The starting design is a 94-residue minibinder that lays its helices 2 and 4 against the target, the phosphocarrier protein HPr.

Target sequence: MPSHQAVVTAAVGLHARPAAMFVRAVNETGLPVLIARKGISAVDARSLLQVMAADFQTGCTVELSVNEELLDGPESAAHALAALQSLGSLLESQGASQQPVGS

Starting design: SGEEAKRLSKVLVKKMELVIENLKKEGKEPTMKNVMKEMDKIAFGDVDAVFDGDYSNVDEEDIPLLKEISEEALNEALKFIGRYIIEYFKKLNN

Backbone model:
Amino acid sequence: MPSHQAVVTAAVGLHARPAAMFVRAVNETGLPVLIARKGISAVDARSLLQVMAADFQTGCTVELSVNEELLDGPESAAHALAALQSLGSLLESQGASQQPVGS
Amino acid sequence: SGEEAKRLSKVLVKKMELVIENLKKEGKEPTMKNVMKEMDKIAFGDVDAVFDGDYSNVDEEDIPLLKEISEEALNEALKFIGRYIIEYFKKLNN
């Protein structure tokens, strides 16, 4: 199963604009991406409301994955892994470009 | 403000109730999955566009509230409705 770990770096966590940007990027991949962290079941990363309800806070490590059973062969798995790595880089870039109002 | 988040949360609960009614009218069973899918569209699935003043996917009656709401209040309302829907369907499965 393709998977990639990344750290949520946006100061507000995976909420508001950081969450919207992430979910938009997930939907642009066209892949059924899941996001999880230790202690909770994976949630559908295509859903802004599920991502926000899960409350991924700044500094937490998440696992991004795609259910391999939904992929069309090994080239699709390599494509999925590359997409997951790009999404992880997005999550890790949000701390450098994010300035919360009033901090 | 917390009052802004509360008002938007009430609007979103009413939208969820309408989504459930509409699914039943279409002969579809309301499930967490299909209600959440429809609510993601209504609950501003393109939230950064809303922050940039693009209300093309927003019901016209909600636009005045969204123009005045802070990002923090919008965040609180979206987190609330996501959790509310999840808990709603957990109760039905118990």

Binder Met36, Ala43, Leu78 and Ile81 surround target Leu49, while binder Asp40 hydrogen-bonds to target Ser47 and the backbone of Leu48 and Leu49. Salt bridges reach target Arg17, Arg24 and Asp55.

All structures and binding changes here come from a model's assessment of each variant's interface, not from measurement. Mutations are always in the binder, and the parent is the best design so far.

## Variant 1

What follows from Phe51 to Leu, Glu71 to Arg and Leu78 to Thr?

Prediction: The modelled interaction gets weaker. Arg71 gives up the salt bridge to target Arg17, bringing a like charge instead. Leu51 loses a backbone hydrogen bond to that arginine, and the smaller Thr78 no longer reaches target Leu49. Any of these could contribute. The parent stays.

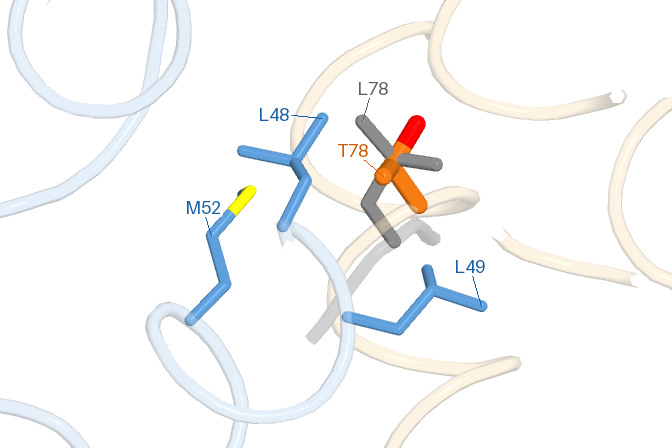
Leu78 to Thr beside target Leu48, Leu49 and Met52, with the old side chain gray, the new one orange and target residues blue. Throughout, dashed lines are the polar contacts of just the one model drawn; the text goes by what most predictions agree on, which may be fewer bonds.

## Variant 2

How about Met36 to Leu, Glu71 to His and Leu78 to Phe?

Prediction: Predicted affinity decreases sharply. Leu36 loses target Leu49, and His71 loses target Arg17. Phe78 still meets target Leu49 and Met52, though its rigid ring may fit less well. The parent is kept.

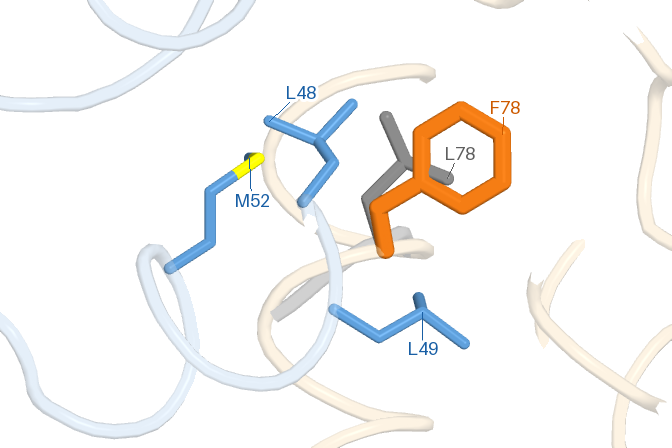
Leu78 to Phe near target Leu48, Leu49 and Met52.

## Variant 3

What do Met36 to Tyr, Asp40 to Phe and Ala43 to Val do in helix 2?

Prediction: They are predicted to be very harmful, and the model cannot place the binder reliably. All three enlarge side chains around target Leu49, and Phe40 cannot make the aspartate's hydrogen bonds. Crowding and lost anchoring are both plausible, and the variant is dropped.

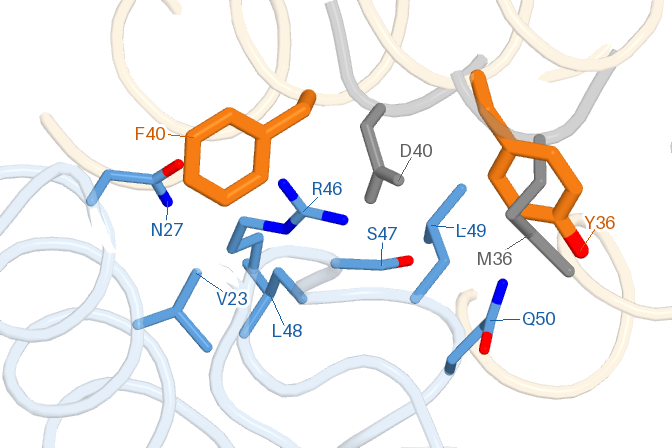
Asp40 to Phe and Met36 to Tyr near target Ser47, Leu48, Leu49 and Gln50.

## Variant 4

Where do Met36 to Glu, Phe44 to Gln and Asn75 to Ala lead?

Prediction: Together they are predicted to be harmless, with no clear gain, so the parent stays. Glu36 trades contact with target Leu49 for a hydrogen bond to Gln50, possibly offsetting Ala75's lost bond to the backbone of target Ala16. Position 44 only grazes target Leu48, before and after.

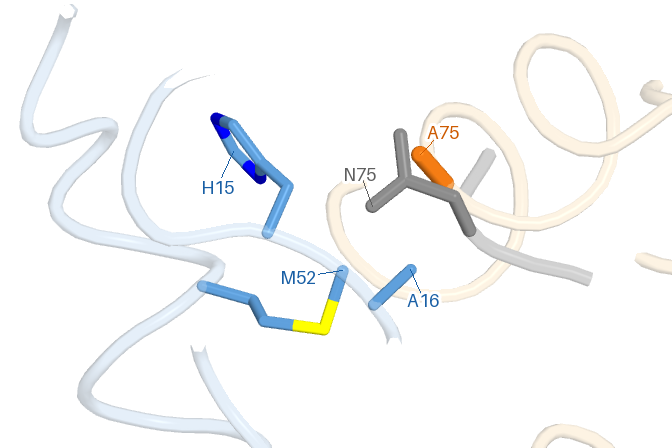
Asn75 to Ala beside target His15, Ala16 and Met52.

## Variant 5

What happens with Phe51 to Trp and Asn75 to Val?

Prediction: The predicted effect is about neutral, leaving the parent in place. Trp51 keeps target Arg17 and extends to Ala16. Val75 rests against target Ala16 and Met52 without the asparagine's hydrogen bond, again suggesting that this bond is dispensable.

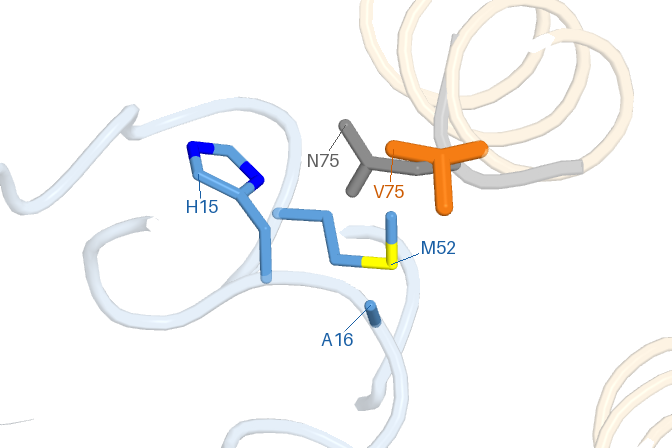
Asn75 to Val beside target His15, Ala16 and Met52.

## Variant 6

What comes of Asp48 to Glu and Ile85 to Phe?

Prediction: The modelled interaction gets stronger, and this becomes the parent. The longer Glu48 keeps the salt bridge to target Arg24, while position 85 still makes no lasting contact. Elsewhere, binder Val47 gains target Ala16 and binder Glu71 loses its bridge to target Arg17. These contacts do not clearly explain the gain.

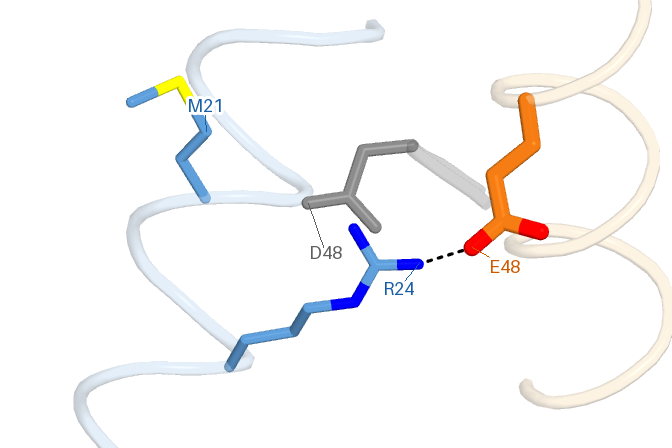
Asp48 to Glu near target Met21 and Arg24.

## Variant 7

How do Val47 to Ala, Phe51 to Met and Lys79 to Arg fare?

Prediction: This variant is less likely to bind, by the model, and is set aside. Met51 retains target Ala16 and Arg17, and Arg79 preserves the bridge to target Asp55. The shorter Ala47 loses target Ala16, making reduced nonpolar contact a possible cause.

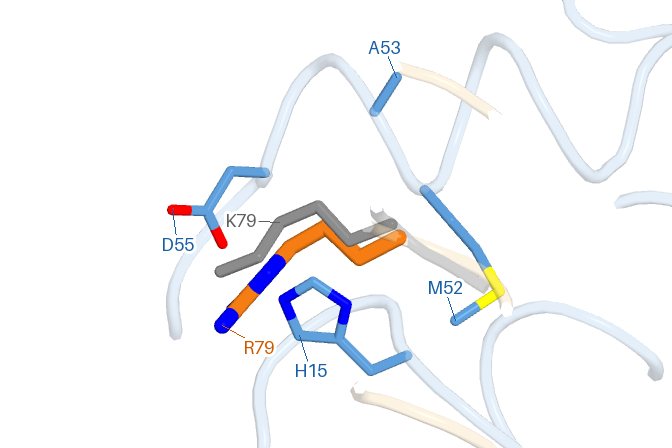
Lys79 to Arg among target His15, Met52, Ala53 and Asp55.

## Variant 8

What about Asp40 to Val, Asp52 to Glu and Arg83 to Tyr?

Prediction: The predicted effect is strongly negative, with no dependable binding arrangement. Valine cannot reproduce Asp40's hydrogen bonds. The other mutations may disturb Asp52's bridge to target Arg17 and Arg83's bond to the backbone of target Ala53. The parent is unchanged.

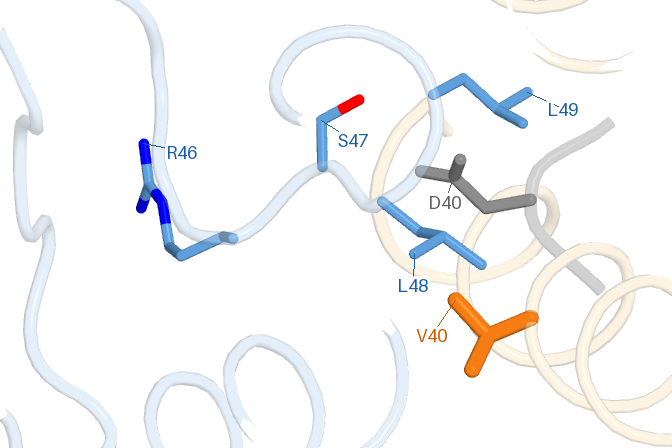
Asp40 to Val near target Ser47, Leu48 and Leu49.

## Variant 9

What is the effect of Phe44 to Trp, Glu48 to Gln and Phe51 to Met?

Prediction: Predicted affinity decreases, so the parent stays. In this parent, Phe44 covers target Ala20, Val23, Arg24 and Leu48, and Trp44 does likewise. Met51 also keeps its partners. Neutral Gln48 loses the salt bridge to target Arg24, the likeliest cost, though it is not tested alone.

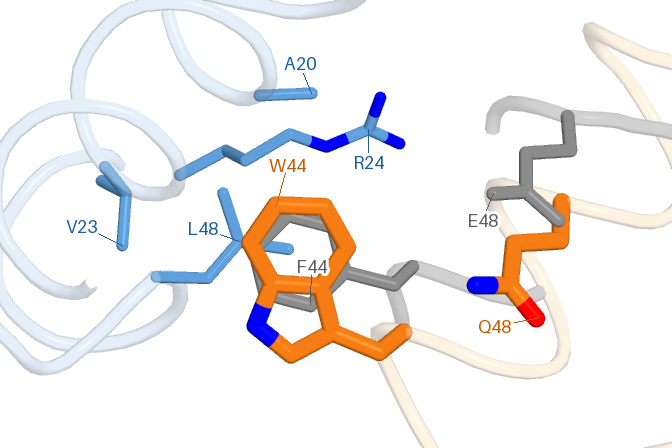
Phe44 to Trp and Glu48 to Gln near target Ala20, Val23, Arg24 and Leu48.

## Variant 10

How does the design respond to Phe44 to Leu and Val47 to Thr?

Prediction: The pair is predicted to be harmful and is not kept. The smaller Leu44 loses target Val23 and Arg24. Thr47 leaves target Ala16 for Ala20 and hydrogen-bonds to Arg24, apparently too little to repay the lost packing.

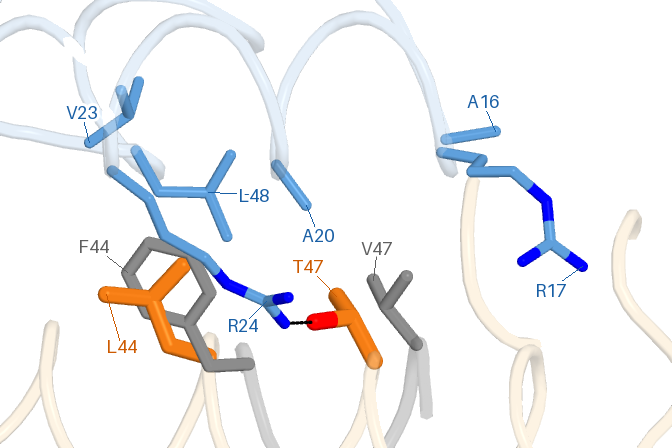
Phe44 to Leu and Val47 to Thr near target Ala16, Ala20, Val23, Arg24 and Leu48.

## Variant 11

What results from Met32 to Phe, Glu48 to Asp and Asn75 to Thr?

Prediction: The predicted effect is positive, and all three carry forward. Phe32 lies against target Gln50, which methionine only brushed, and this added surface may help. Asp48 maintains the bridge to target Arg24. Thr75 stays on target His15 while shedding the hydrogen bond to Ala16.

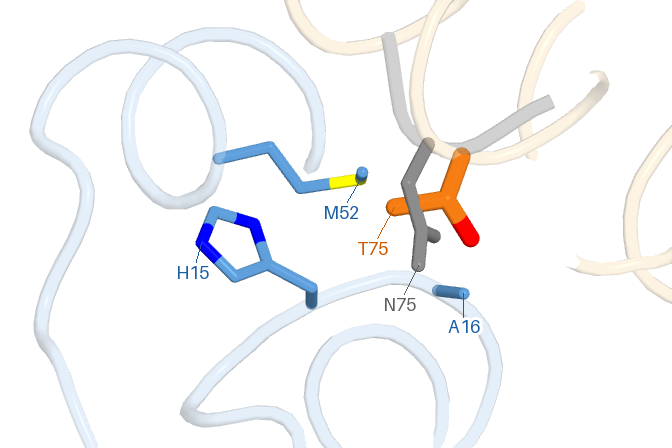
Asn75 to Thr beside target His15, Ala16 and Met52.

## Variant 12

What do Asp52 to Phe and Gly82 to Val bring?

Prediction: The modelled interaction gets much weaker, and the parent stays. Phe52 abandons the salt bridge to target Arg17 and meets Met21 and Arg24 instead. Val82 presses against target Leu49, Met52 and Ala53, while binder Phe32 loses target Gln50. Added bulk may shift the binder, so new contacts need not mean a better fit.

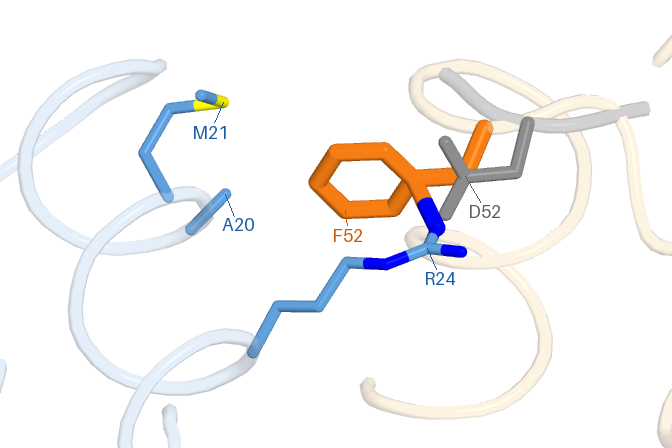
Asp52 to Phe near target Ala20, Met21 and Arg24, with the old binder laid onto the new pose.

## Variant 13

What follows from Phe32 to Asp and Asp40 to Glu?

Prediction: The variant is far less likely to bind, by the model, which finds no convincing placement. Asp32 removes the ring beside target Gln50. Glu40 keeps the charge, but may be too long for the hydrogen bonds around target Ser47. Neither is kept.

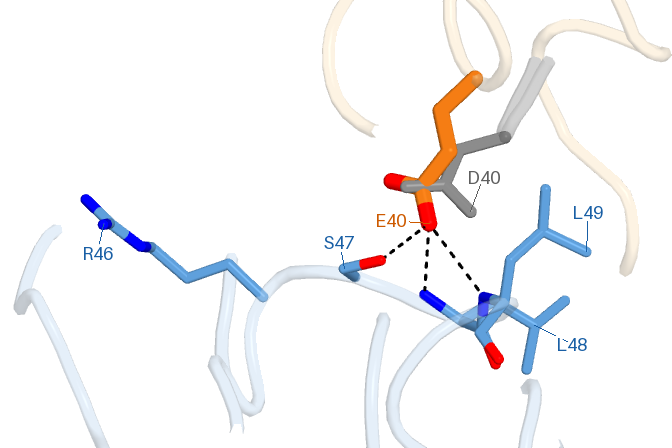
Asp40 to Glu near target Ser47, Leu48 and Leu49.

## Variant 14

How about Phe32 to Ala and Lys79 to Arg?

Prediction: Predicted affinity decreases steeply, and the binder's position becomes uncertain. Arg79 still bridged to target Asp55 in variant 7, so suspicion leans toward Ala32, probably too short to reach target Gln50. That earlier variant also fell behind, however, so arginine may contribute. The parent remains.

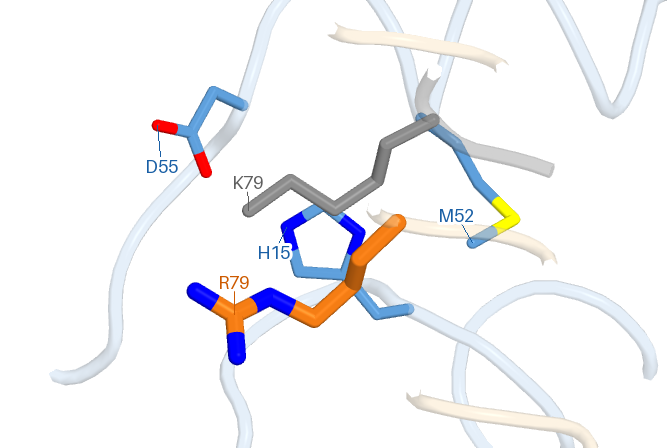
Lys79 to Arg near target His15, Met52 and Asp55.

## Variant 15

Where do Phe32 to Tyr, Asp40 to Lys and Lys79 to His lead?

Prediction: They are predicted to be very harmful, yielding no trustworthy complex. Lys40 cannot accept hydrogen bonds from the target backbone as aspartate can, and mostly neutral histidine is a poor partner for target Asp55. Tyr32's share is unknown, and the parent stays.

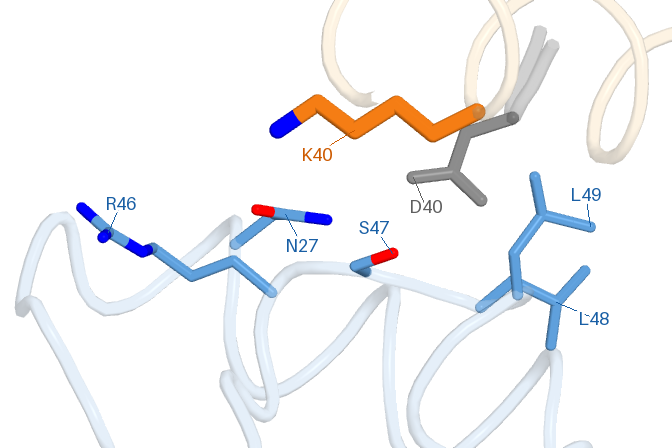
Asp40 to Lys near target Ser47, Leu48 and Leu49.

## Variant 16

What happens with Lys33 to Glu, Phe51 to Ser and Phe85 to Ile?

Prediction: This variant is more likely to bind, by the model, and all three are kept. Ser51 still touches target Arg17 but leaves Ala16, Ile85 skims target Leu49, and position 33 remains without a steady partner. Binder Thr75 gains target Met52, and binder Lys79 adds contact with target Asp55. The fit may have adjusted, but the contacts single out no cause.

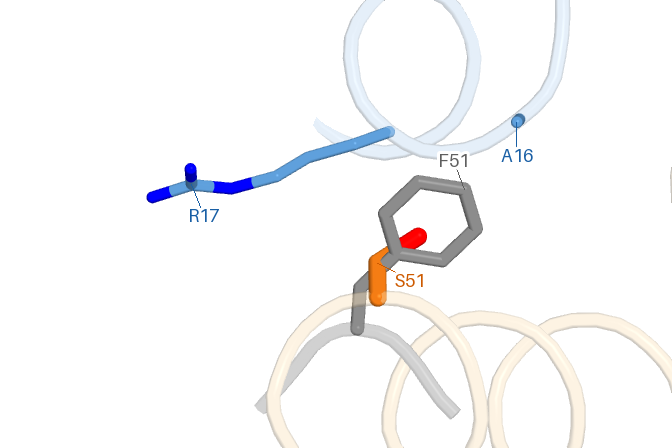
Phe51 to Ser beside target Ala16 and Arg17.

## What HPr wants from a binder

Variant 16 is the best design overall, with a confidently modelled interface and far stronger predicted binding than the start. Positions 48 and 85 have reverted, leaving Met32 to Phe, Lys33 to Glu, Phe51 to Ser and Asn75 to Thr.

Final design: SGEEAKRLSKVLVKKMELVIENLKKEGKEPTFENVMKEMDKIAFGDVDAVSDGDYSNVDEEDIPLLKEISEEALTEALKFIGRYIIEYFKKLNN

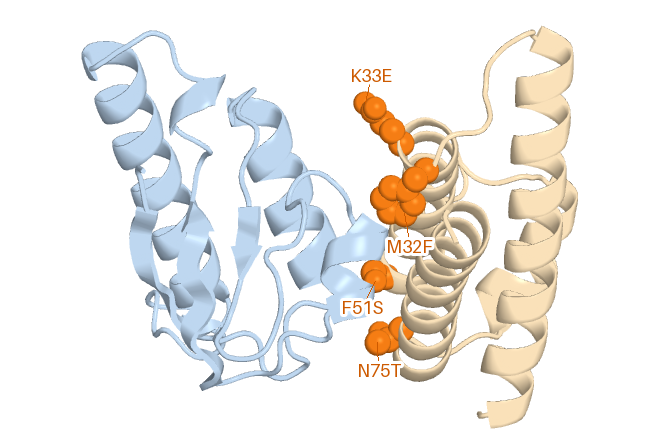
The final complex, with the target pale blue, the binder pale orange and side chains that differ from the start as orange spheres.

Because mutations came in groups, each preference is an inference. The predictions favor aspartate at binder position 40, bonded to target Ser47 and the neighboring backbone; every variant replacing it loses a reliable placement. They also favor nonpolar cover around target Leu49 from binder Met36, Ala43, Leu78 and Ile81. Binder Phe32 suits target Gln50, binder Phe44 suits the patch around target Val23, and binder Val47 suits target Ala16.

Among charged contacts, the predictions favor an acid at binder position 48 for target Arg24, binder Asp52 for target Arg17 and binder Lys79 for target Asp55, with binder Arg83 bonding to the backbone of target Ala53. Binder positions 51 and 75 accept varied side chains. The changes to avoid, by the model, are replacing Asp40, removing these charges, trimming the final design's nonpolar contacts and crowding target Leu49 with extra bulk.